# Designing a nanobody against the protein ApaG

## Sequences and site

The target, ApaG: MDVSQPRIQIQVHTKYVEEQSNPELARYIFAYIITIKNHSSESVQLLSRRWLITDANGKQISVEGDGVVGQQPFIDAGDEYTYSSGTALDTPVGVMQGQYIMHDAQGKEFVVEIEPFRLAVPNILN

The starting nanobody (VHH): QVQLVESGGGLVQPGGSLRLSCAASGFTSNILLMGWYRQAPGKQRELVARFIVDGSIDYADSVKGRFTISGDNAKNTVYLQMNSLKPEDTAVYYCNAMKVPFDGNSDGRHYWGQGTQVTVSS

Modelled complex:
Amino acid sequence: MDVSQPRIQIQVHTKYVEEQSNPELARYIFAYIITIKNHSSESVQLLSRRWLITDANGKQISVEGDGVVGQQPFIDAGDEYTYSSGTALDTPVGVMQGQYIMHDAQGKEFVVEIEPFRLAVPNILN
Amino acid sequence: QVQLVESGGGLVQPGGSLRLSCAASGFTSNILLMGWYRQAPGKQRELVARFIVDGSIDYADSVKGRFTISGDNAKNTVYLQMNSLKPEDTAVYYCNAMKVPFDGNSDGRHYWGQGTQVTVSS
Repeated sequence: MDVSQPRIQIQVHTKYVEEQSNPELARYIFAYIITIKNHSSESVQLLSRRWLITDANGKQISVEGDGVVGQQPFIDAGDEYTYSSGTALDTPVGVMQGQYIMHDAQGKEFVVEIEPFRLAVPNILN
Repeated sequence: QVQLVESGGGLVQPGGSLRLSCAASGFTSNILLMGWYRQAPGKQRELVARFIVDGSIDYADSVKGRFTISGDNAKNTVYLQMNSLKPEDTAVYYCNAMKVPFDGNSDGRHYWGQGTQVTVSS
């Protein structure tokens, strides 16, 4: 008998933060906005995140920690949670991907994959 | 500093309309999203509509086709046009904005207005 994990949708938006960046020093700051949508019939809780960040030179950085933005939110059935954070790249383009570790309504742990998304300075690829 | 001031709430009969305004001060080019949430008595705050910096607009399913979010960059103001109002739309409506975190690893900060009451009753 198949037991499905809660259906969670991840939506991502990004912004290059020019005012905090310094291309002459190879410092490119990006913000990302994550919306976590709970399409299941029960509450879930976000516990931790893991990021893999890859720049255009192939340099990779892993980031891991409890919660997001200092929170381990419960996301009720049919509801969503939106937060933002940022990262710095040495190059004007790169990719982020990762995982959220969550608990279902019974306290069972499950993993939500975050598909790779691009970070790029606008109008950089000619 | 960002400050958000809502106006336009009030009492209206079912089927009526209201237009909420959110005037912002301290806005910069680093606002990531701005929109409206609402909270009915005894319920959690829920998204109503938001505008995201990339031009995307999100609406809650319960308000699609009835509510429209818009903005006026010249006045740093976001509007919520609410048509065909129903008793279940009764709530305190809050303007919300999120700015880019000050440093690259810190949290995005939500800013909230004080809220404006919308009451839909016959």

Residues are numbered sequentially along each chain, without an antibody scheme. All structures and binding changes here are computed predictions, and none has been observed experimentally.

The site lies mostly on ApaG's β-strands. In the binder's CDR1 loop, L32 rests against target K15, A31 and I33. CDR2 gathers around target H13, and its R50 forms a salt bridge with target E80. CDR3 runs along the target strand from T82 to T87, making backbone hydrogen bonds.

Each mutant is built on the current lead, the best design so far. Residues belong to the binder unless marked as the target's.

## Mutant 1: D103A

D103 in CDR3 only grazes target Q20. Once D103A is introduced, the nanobody is predicted to bind neither more tightly nor more weakly, and the starting design remains the lead.

The alanine packs against target I29, its backbone hydrogen-bonds to target Q20, and M98 reaches target T82. The carboxylate seems dispensable, but the added contacts bring no clear gain.

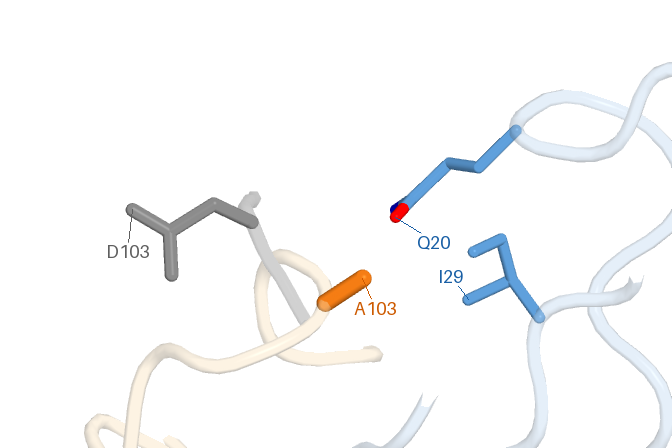
D103A near target Q20 and I29, with the old side chain gray, the new one orange and the target's residues blue. Throughout, dashed lines are the polar contacts of just the one model drawn; the description keeps to bonds found in a majority of the models.

## Mutant 2: S106I

S106 in CDR3 lightly brushes target S85 and G86. When S106I is introduced into the current lead, predicted binding is left essentially unchanged, so serine stays.

Isoleucine lies against target G86 and T87. These small residues may offer too little cover to reward a larger nonpolar group.

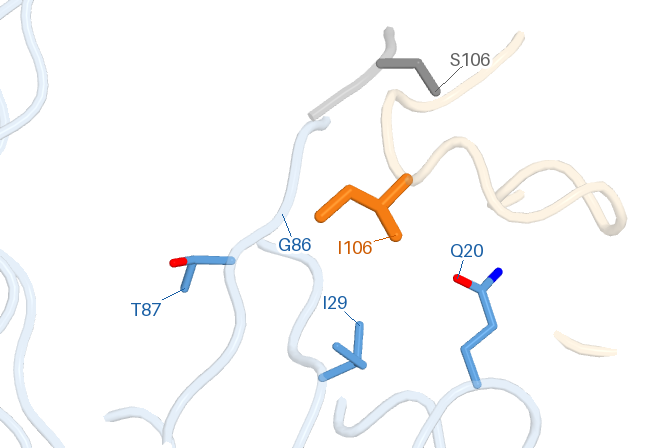
S106I with target Q20, I29, G86 and T87, the old binder superimposed on the new pose.

## Mutant 3: D54S

D54 in CDR2 both hydrogen-bonds to target H13 and packs against it. The modelled interface with D54S is likely worse than that of the current lead, and aspartate is retained.

Serine keeps a hydrogen bond but loses the packing. Aspartate's greater reach, and perhaps its charge, probably suit the histidine ring better.

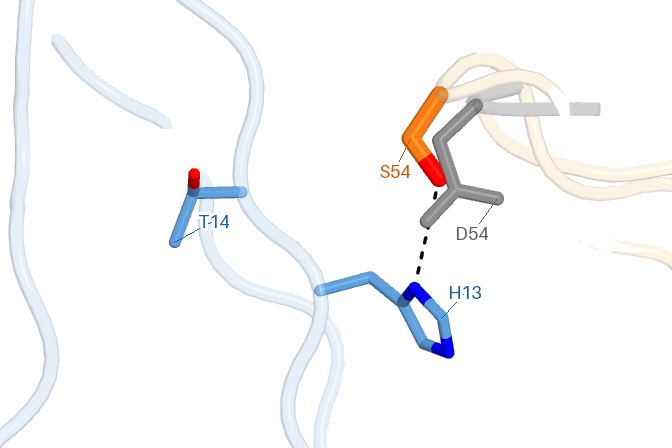
D54S beside target H13 and T14.

## Mutant 4: I52E and P101G

I52 in CDR2 rests on target H13. P101 in CDR3 contacts target S85 and makes a backbone hydrogen bond to target Q20. In this double mutant, the predicted interaction is greatly weakened, and neither substitution is kept.

The binder cannot be placed reliably, so there are no new contacts to interpret. Charge at a packing position or a more flexible loop could each be costly.

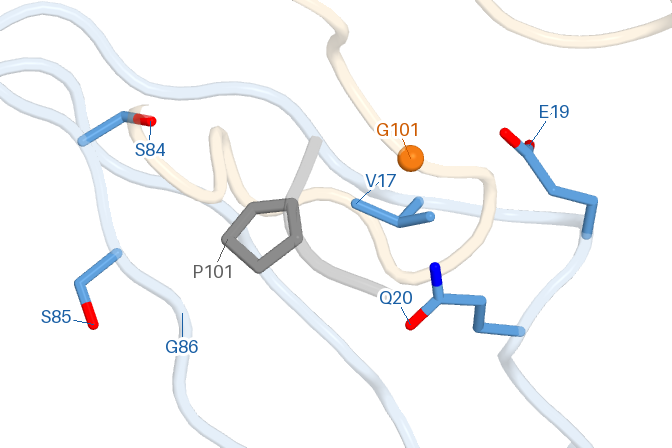
P101G overlaid on the earlier design's pose, with target V17, E19, Q20, S84, S85 and G86.

## Mutant 5: G104V

G104 in CDR3 shares a backbone-to-backbone hydrogen bond with target T87. When G104V enters the current lead, predicted binding improves, and this mutant becomes the lead.

Valine trades that bond for packing against target I29 and T87, while framework Q44 gains contact with target D76. The likely benefit is that valine covers nonpolar surface that glycine cannot reach.

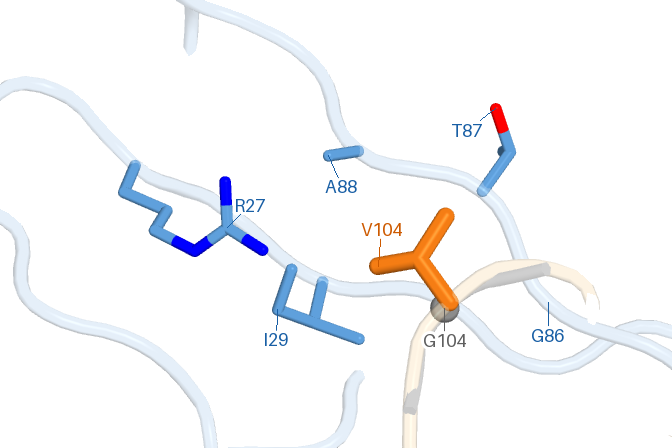
G104V among target R27, I29, G86, T87 and A88.

## Mutant 6: S29Y, L32E, D58A and D107N

In CDR1, S29 has no stable contact, while L32 sits against target K15, A31 and I33. D58 in CDR2 skims target Q11, and D107 in CDR3 contacts target V69. For predicted binding, the combination is highly detrimental, and it is discarded.

No dependable pose emerges. Putting a charge into the largely nonpolar setting of L32 is a plausible cause, but the four effects cannot be separated.

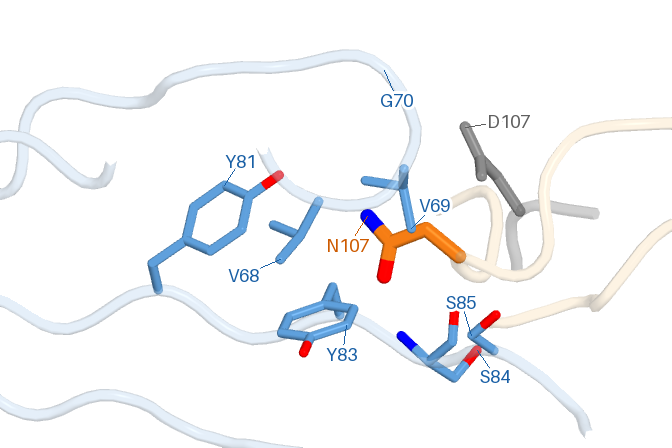
D107N overlaid on the earlier design's pose, with target V68, V69, G70, Y81, Y83, S84 and S85.

## Mutant 7: M98L

In the current lead, M98 of CDR3 lies across target T82, Y83 and S84. With M98L, the nanobody is predicted to become a tighter binder, and leucine is carried forward.

Leucine keeps the contacts with target Y83 and S84. Elsewhere, N30 hydrogen-bonds to target E19, the K99 backbone bonds to target S84, and V100 meets target A31. The shorter, less flexible side chain may help neighboring residues settle.

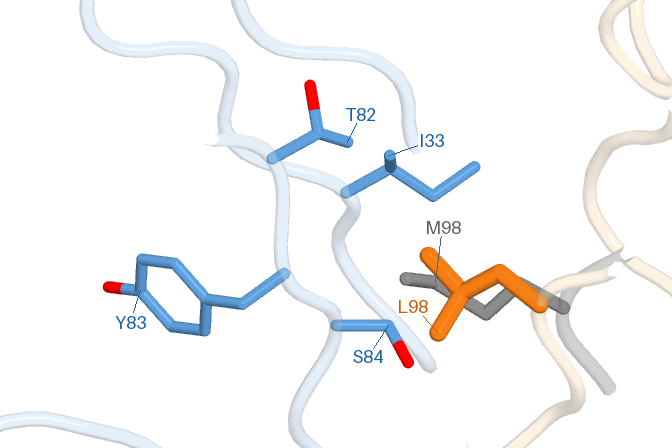
M98L with target I33, T82, Y83 and S84.

## Mutant 8: N105G

N105 in CDR3 hydrogen-bonds to target G86, backbone to backbone. Introducing N105G leaves computed binding about where it was, and the lead is unchanged.

Glycine retains only a glancing contact with target G86, which suggests that neither the bond nor the amide side chain contributes much overall.

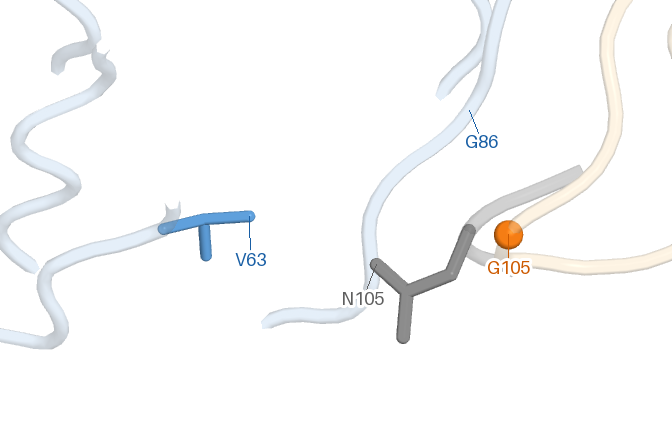
N105G near target V63 and G86.

## Mutant 9: N30A and D107L

N30 in CDR1 hydrogen-bonds to target E19. In the current lead, D107 forms a salt bridge with target R49, packs against target V69, and hydrogen-bonds to that valine's backbone and to target S85. The predicted interface for the pair is likely better than the lead's, so both substitutions are adopted.

A30 hardly reaches target E19, while L107 nestles against target V69, Q71 and Y83. Contacts also lapse between L98 and target Y83, K99 and target S84, and V100 and target A31. Burying leucine may outweigh these losses, since polar groups pay to shed water before they bond, though N30A could also contribute.

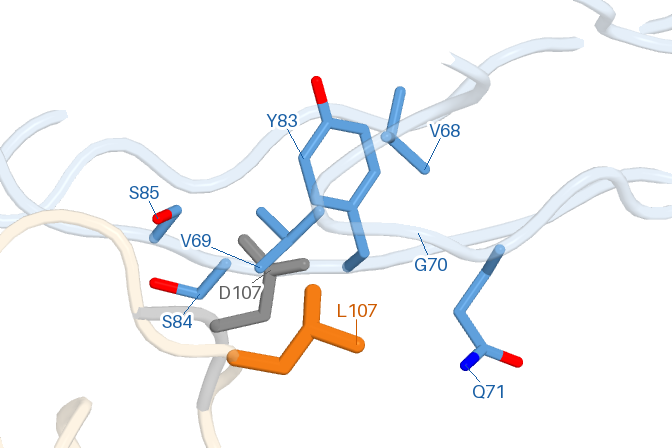
D107L among target V68, V69, G70, Q71, Y83, S84 and S85.

## Mutant 10: L32Y and P101E

L32 contacts target K15, A31 and I33. P101 now rests on target S84 and S85, with its backbone bonded to target Q20. In this mutant, the modelled interaction is much weaker, and the lead stands.

The binder shifts. Y32 has no lasting contact, while E101 packs against target S85 and makes backbone bonds to target S84 and G86. L33 and V53 gain packing, but D54 loses its packing with target H13, V100 leaves target V17, and F102 loses a backbone bond to target Q20. Tyrosine may be too bulky, or the loop may need proline's rigidity.

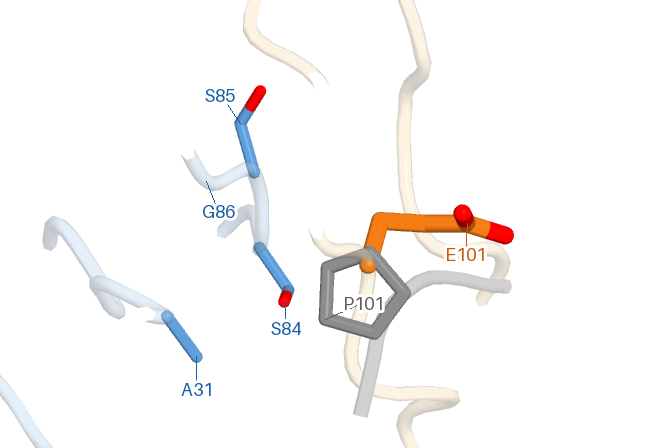
P101E with target A31, S84, S85 and G86.

## Mutant 11: S56W, K99T, N105G and S106G

S56 in CDR2 just brushes target H13. In CDR3, K99 has no consistent partner, while the backbones of N105 and S106 bond to target G86 and S85, respectively. When all four substitutions are introduced, predicted binding improves, giving a new lead.

W56 packs against target H13, and the T99 backbone bonds to target S84. G105 makes only faint contacts, and G106 keeps the bond to target S85. D58 gains a hydrogen bond to target Q11 and L98 regains target Y83, while P101 loses target S84 and F102 its bond to target Q20.

Tryptophan covering the histidine is an attractive explanation, but it is not tested alone. Only N105G has been, with a neutral prediction in an earlier lead.

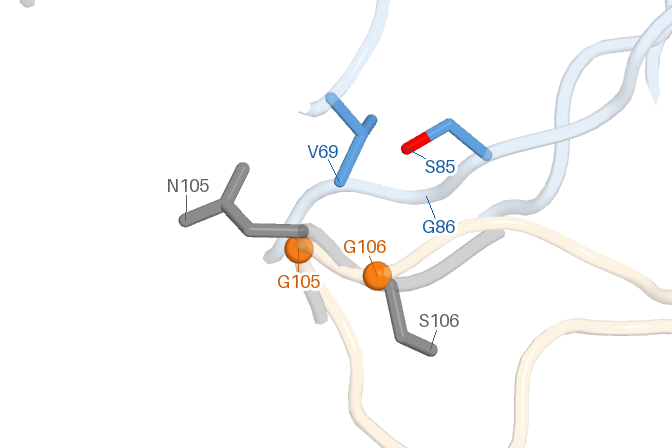
S106G and N105G beside target V69, S85 and G86.

## Mutant 12: L98H

L98 sits against target Y83 and S84. For binding to the target, L98H is predicted to be strongly detrimental, so leucine stays.

Histidine keeps both contacts and adds hydrogen bonds to target S84. V100 reaches target A31 and the G108 backbone bonds to target S84, but R50 comes close to the likewise positive target K37. The contacts do not readily explain so large a loss. That repulsion and the cost of burying a polar ring are possible causes.

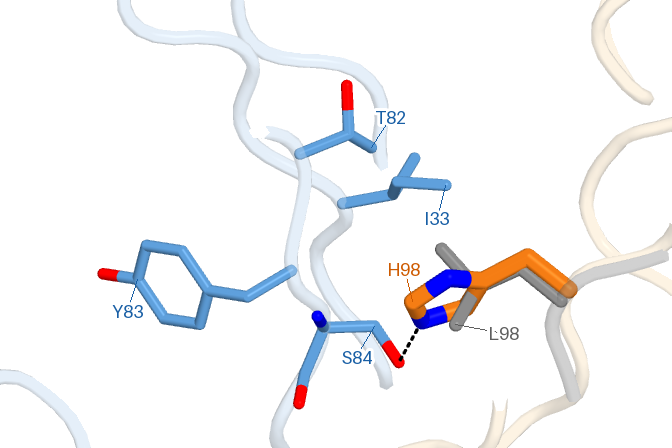
L98H with target I33, T82, Y83 and S84.

## Mutant 13: L107I

L107 touches target V69, Q71 and Y83. Once L107I is introduced, the nanobody is expected to be neither a tighter nor a weaker binder, and the lead keeps leucine.

Isoleucine holds target V69 and Y83 but not Q71, and G108 gains a backbone bond to target S84. This patch appears to accept either branched nonpolar shape.

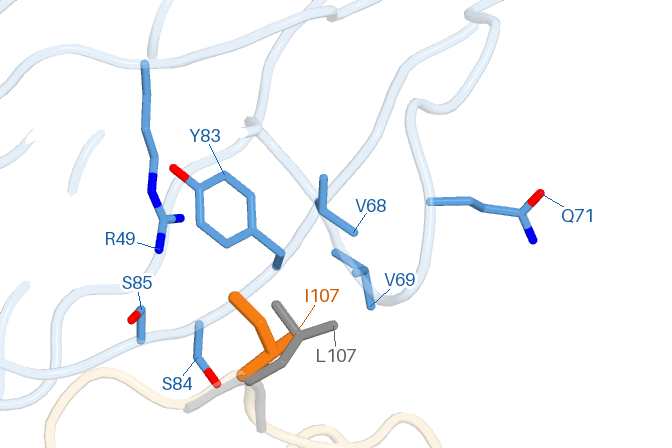
L107I among target R49, V68, V69, Q71, Y83, S84 and S85.

## Mutant 14: L33I and V104T

L33 in CDR1 has marginal contact with target I33 and T82, and V104 packs against target I29 and T87. When both substitutions enter the current lead, predicted binding is weakened, and neither is kept.

The binder's new I33 packs against the target's I33, while T104 keeps target T87 but loses target I29. Threonine replaces one valine methyl with a hydroxyl, so lost nonpolar contact would fit the G104V result. An effect of L33I cannot be excluded.

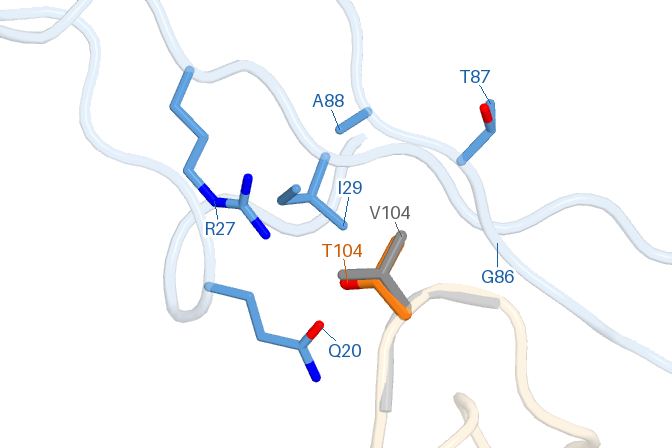
V104T with target Q20, R27, I29, G86, T87 and A88.

## Mutant 15: L32F, V104G, G106S and L107P

L32 covers target K15, A31 and I33; V104 meets target I29 and T87; and L107 contacts target V69, Q71 and Y83. The G106 backbone bonds to target S85. The computed interface for this mutant is likely far worse than the current lead's, and it is set aside.

Its pose is too uncertain to read. Disturbing three packing positions together probably matters more than restoring S106, which earlier leads carry.

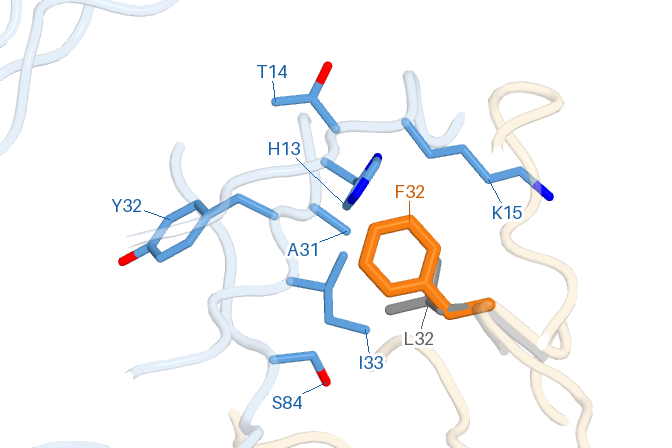
L32F with target H13, T14, K15, A31, Y32, I33 and S84.

## Mutant 16: L98I, P101F, G105Y and G106D

Within CDR3, L98 contacts target Y83 and S84, and P101 engages target Q20 and S85. G105 grazes target V69, S85 and G86, and the G106 backbone bonds to target S85. In this mutant, the predicted interaction is sharply weakened, so the lead is retained.

I98 moves its packing to target T82. F101 spreads over target Q20, I29, F30, A31, S85 and G86. Y105 packs against target V63 and T87 and bonds to target G86 and T87, while D106 keeps the backbone bond. In CDR2, D54 exchanges target H13 for a salt bridge with target K15, and D58 loses target Q11. A bulkier CDR3 may gain its contacts at CDR2's expense.

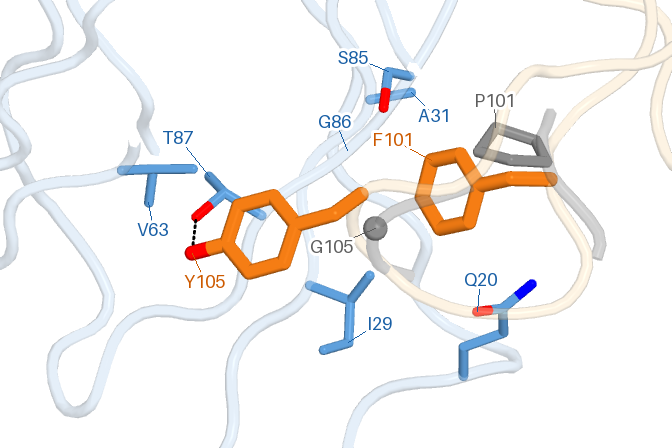
G105Y and P101F with target Q20, I29, A31, V63, S85, G86 and T87.

## The resulting design

Mutant 11 is the best design overall and is predicted to bind far better than the start. It carries N30A, S56W, M98L, K99T, G104V, N105G, S106G and D107L.

Its sequence: QVQLVESGGGLVQPGGSLRLSCAASGFTSAILLMGWYRQAPGKQRELVARFIVDGWIDYADSVKGRFTISGDNAKNTVYLQMNSLKPEDTAVYYCNALTVPFDVGGLGRHYWGQGTQVTVSS

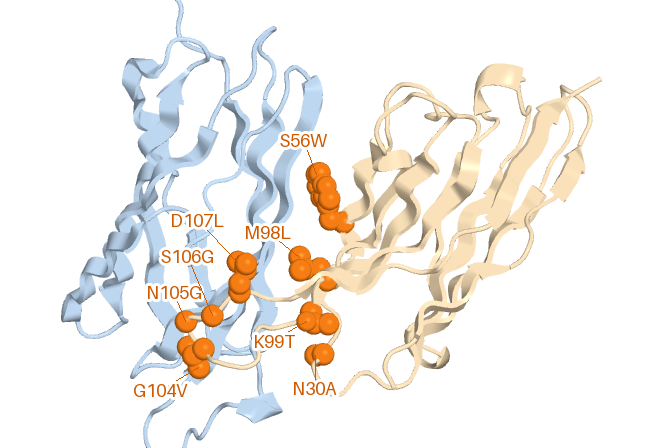
The final complex, with the target pale blue, the binder pale orange and side chains that differ from the start as orange spheres.

## What ApaG wants from a binder

The predictions favor a CDR3 that hydrogen-bonds along the target strand around S84 and S85 and places medium-sized nonpolar side chains beside it. The clearest cases are leucine at 98, against target Y83 and S84, and valine at 104, against target I29 and T87. At 107, leucine and isoleucine suit target V69 and Y83 about equally.

In CDR2, they favor surrounding target H13, with aspartate preferred to serine at 54. I52 and W56 complete that cluster, and R50 pairs with target E80. Keeping L32 and P101 also looks favorable, although every mutant that replaces them carries other changes.

The predictions argue against histidine at 98 and, less directly, against charged or aromatic residues at 32 and 101 and threonine at 104. Extra contacts alone are a poor guide: the favored designs add nonpolar packing while keeping all three loops seated on the target.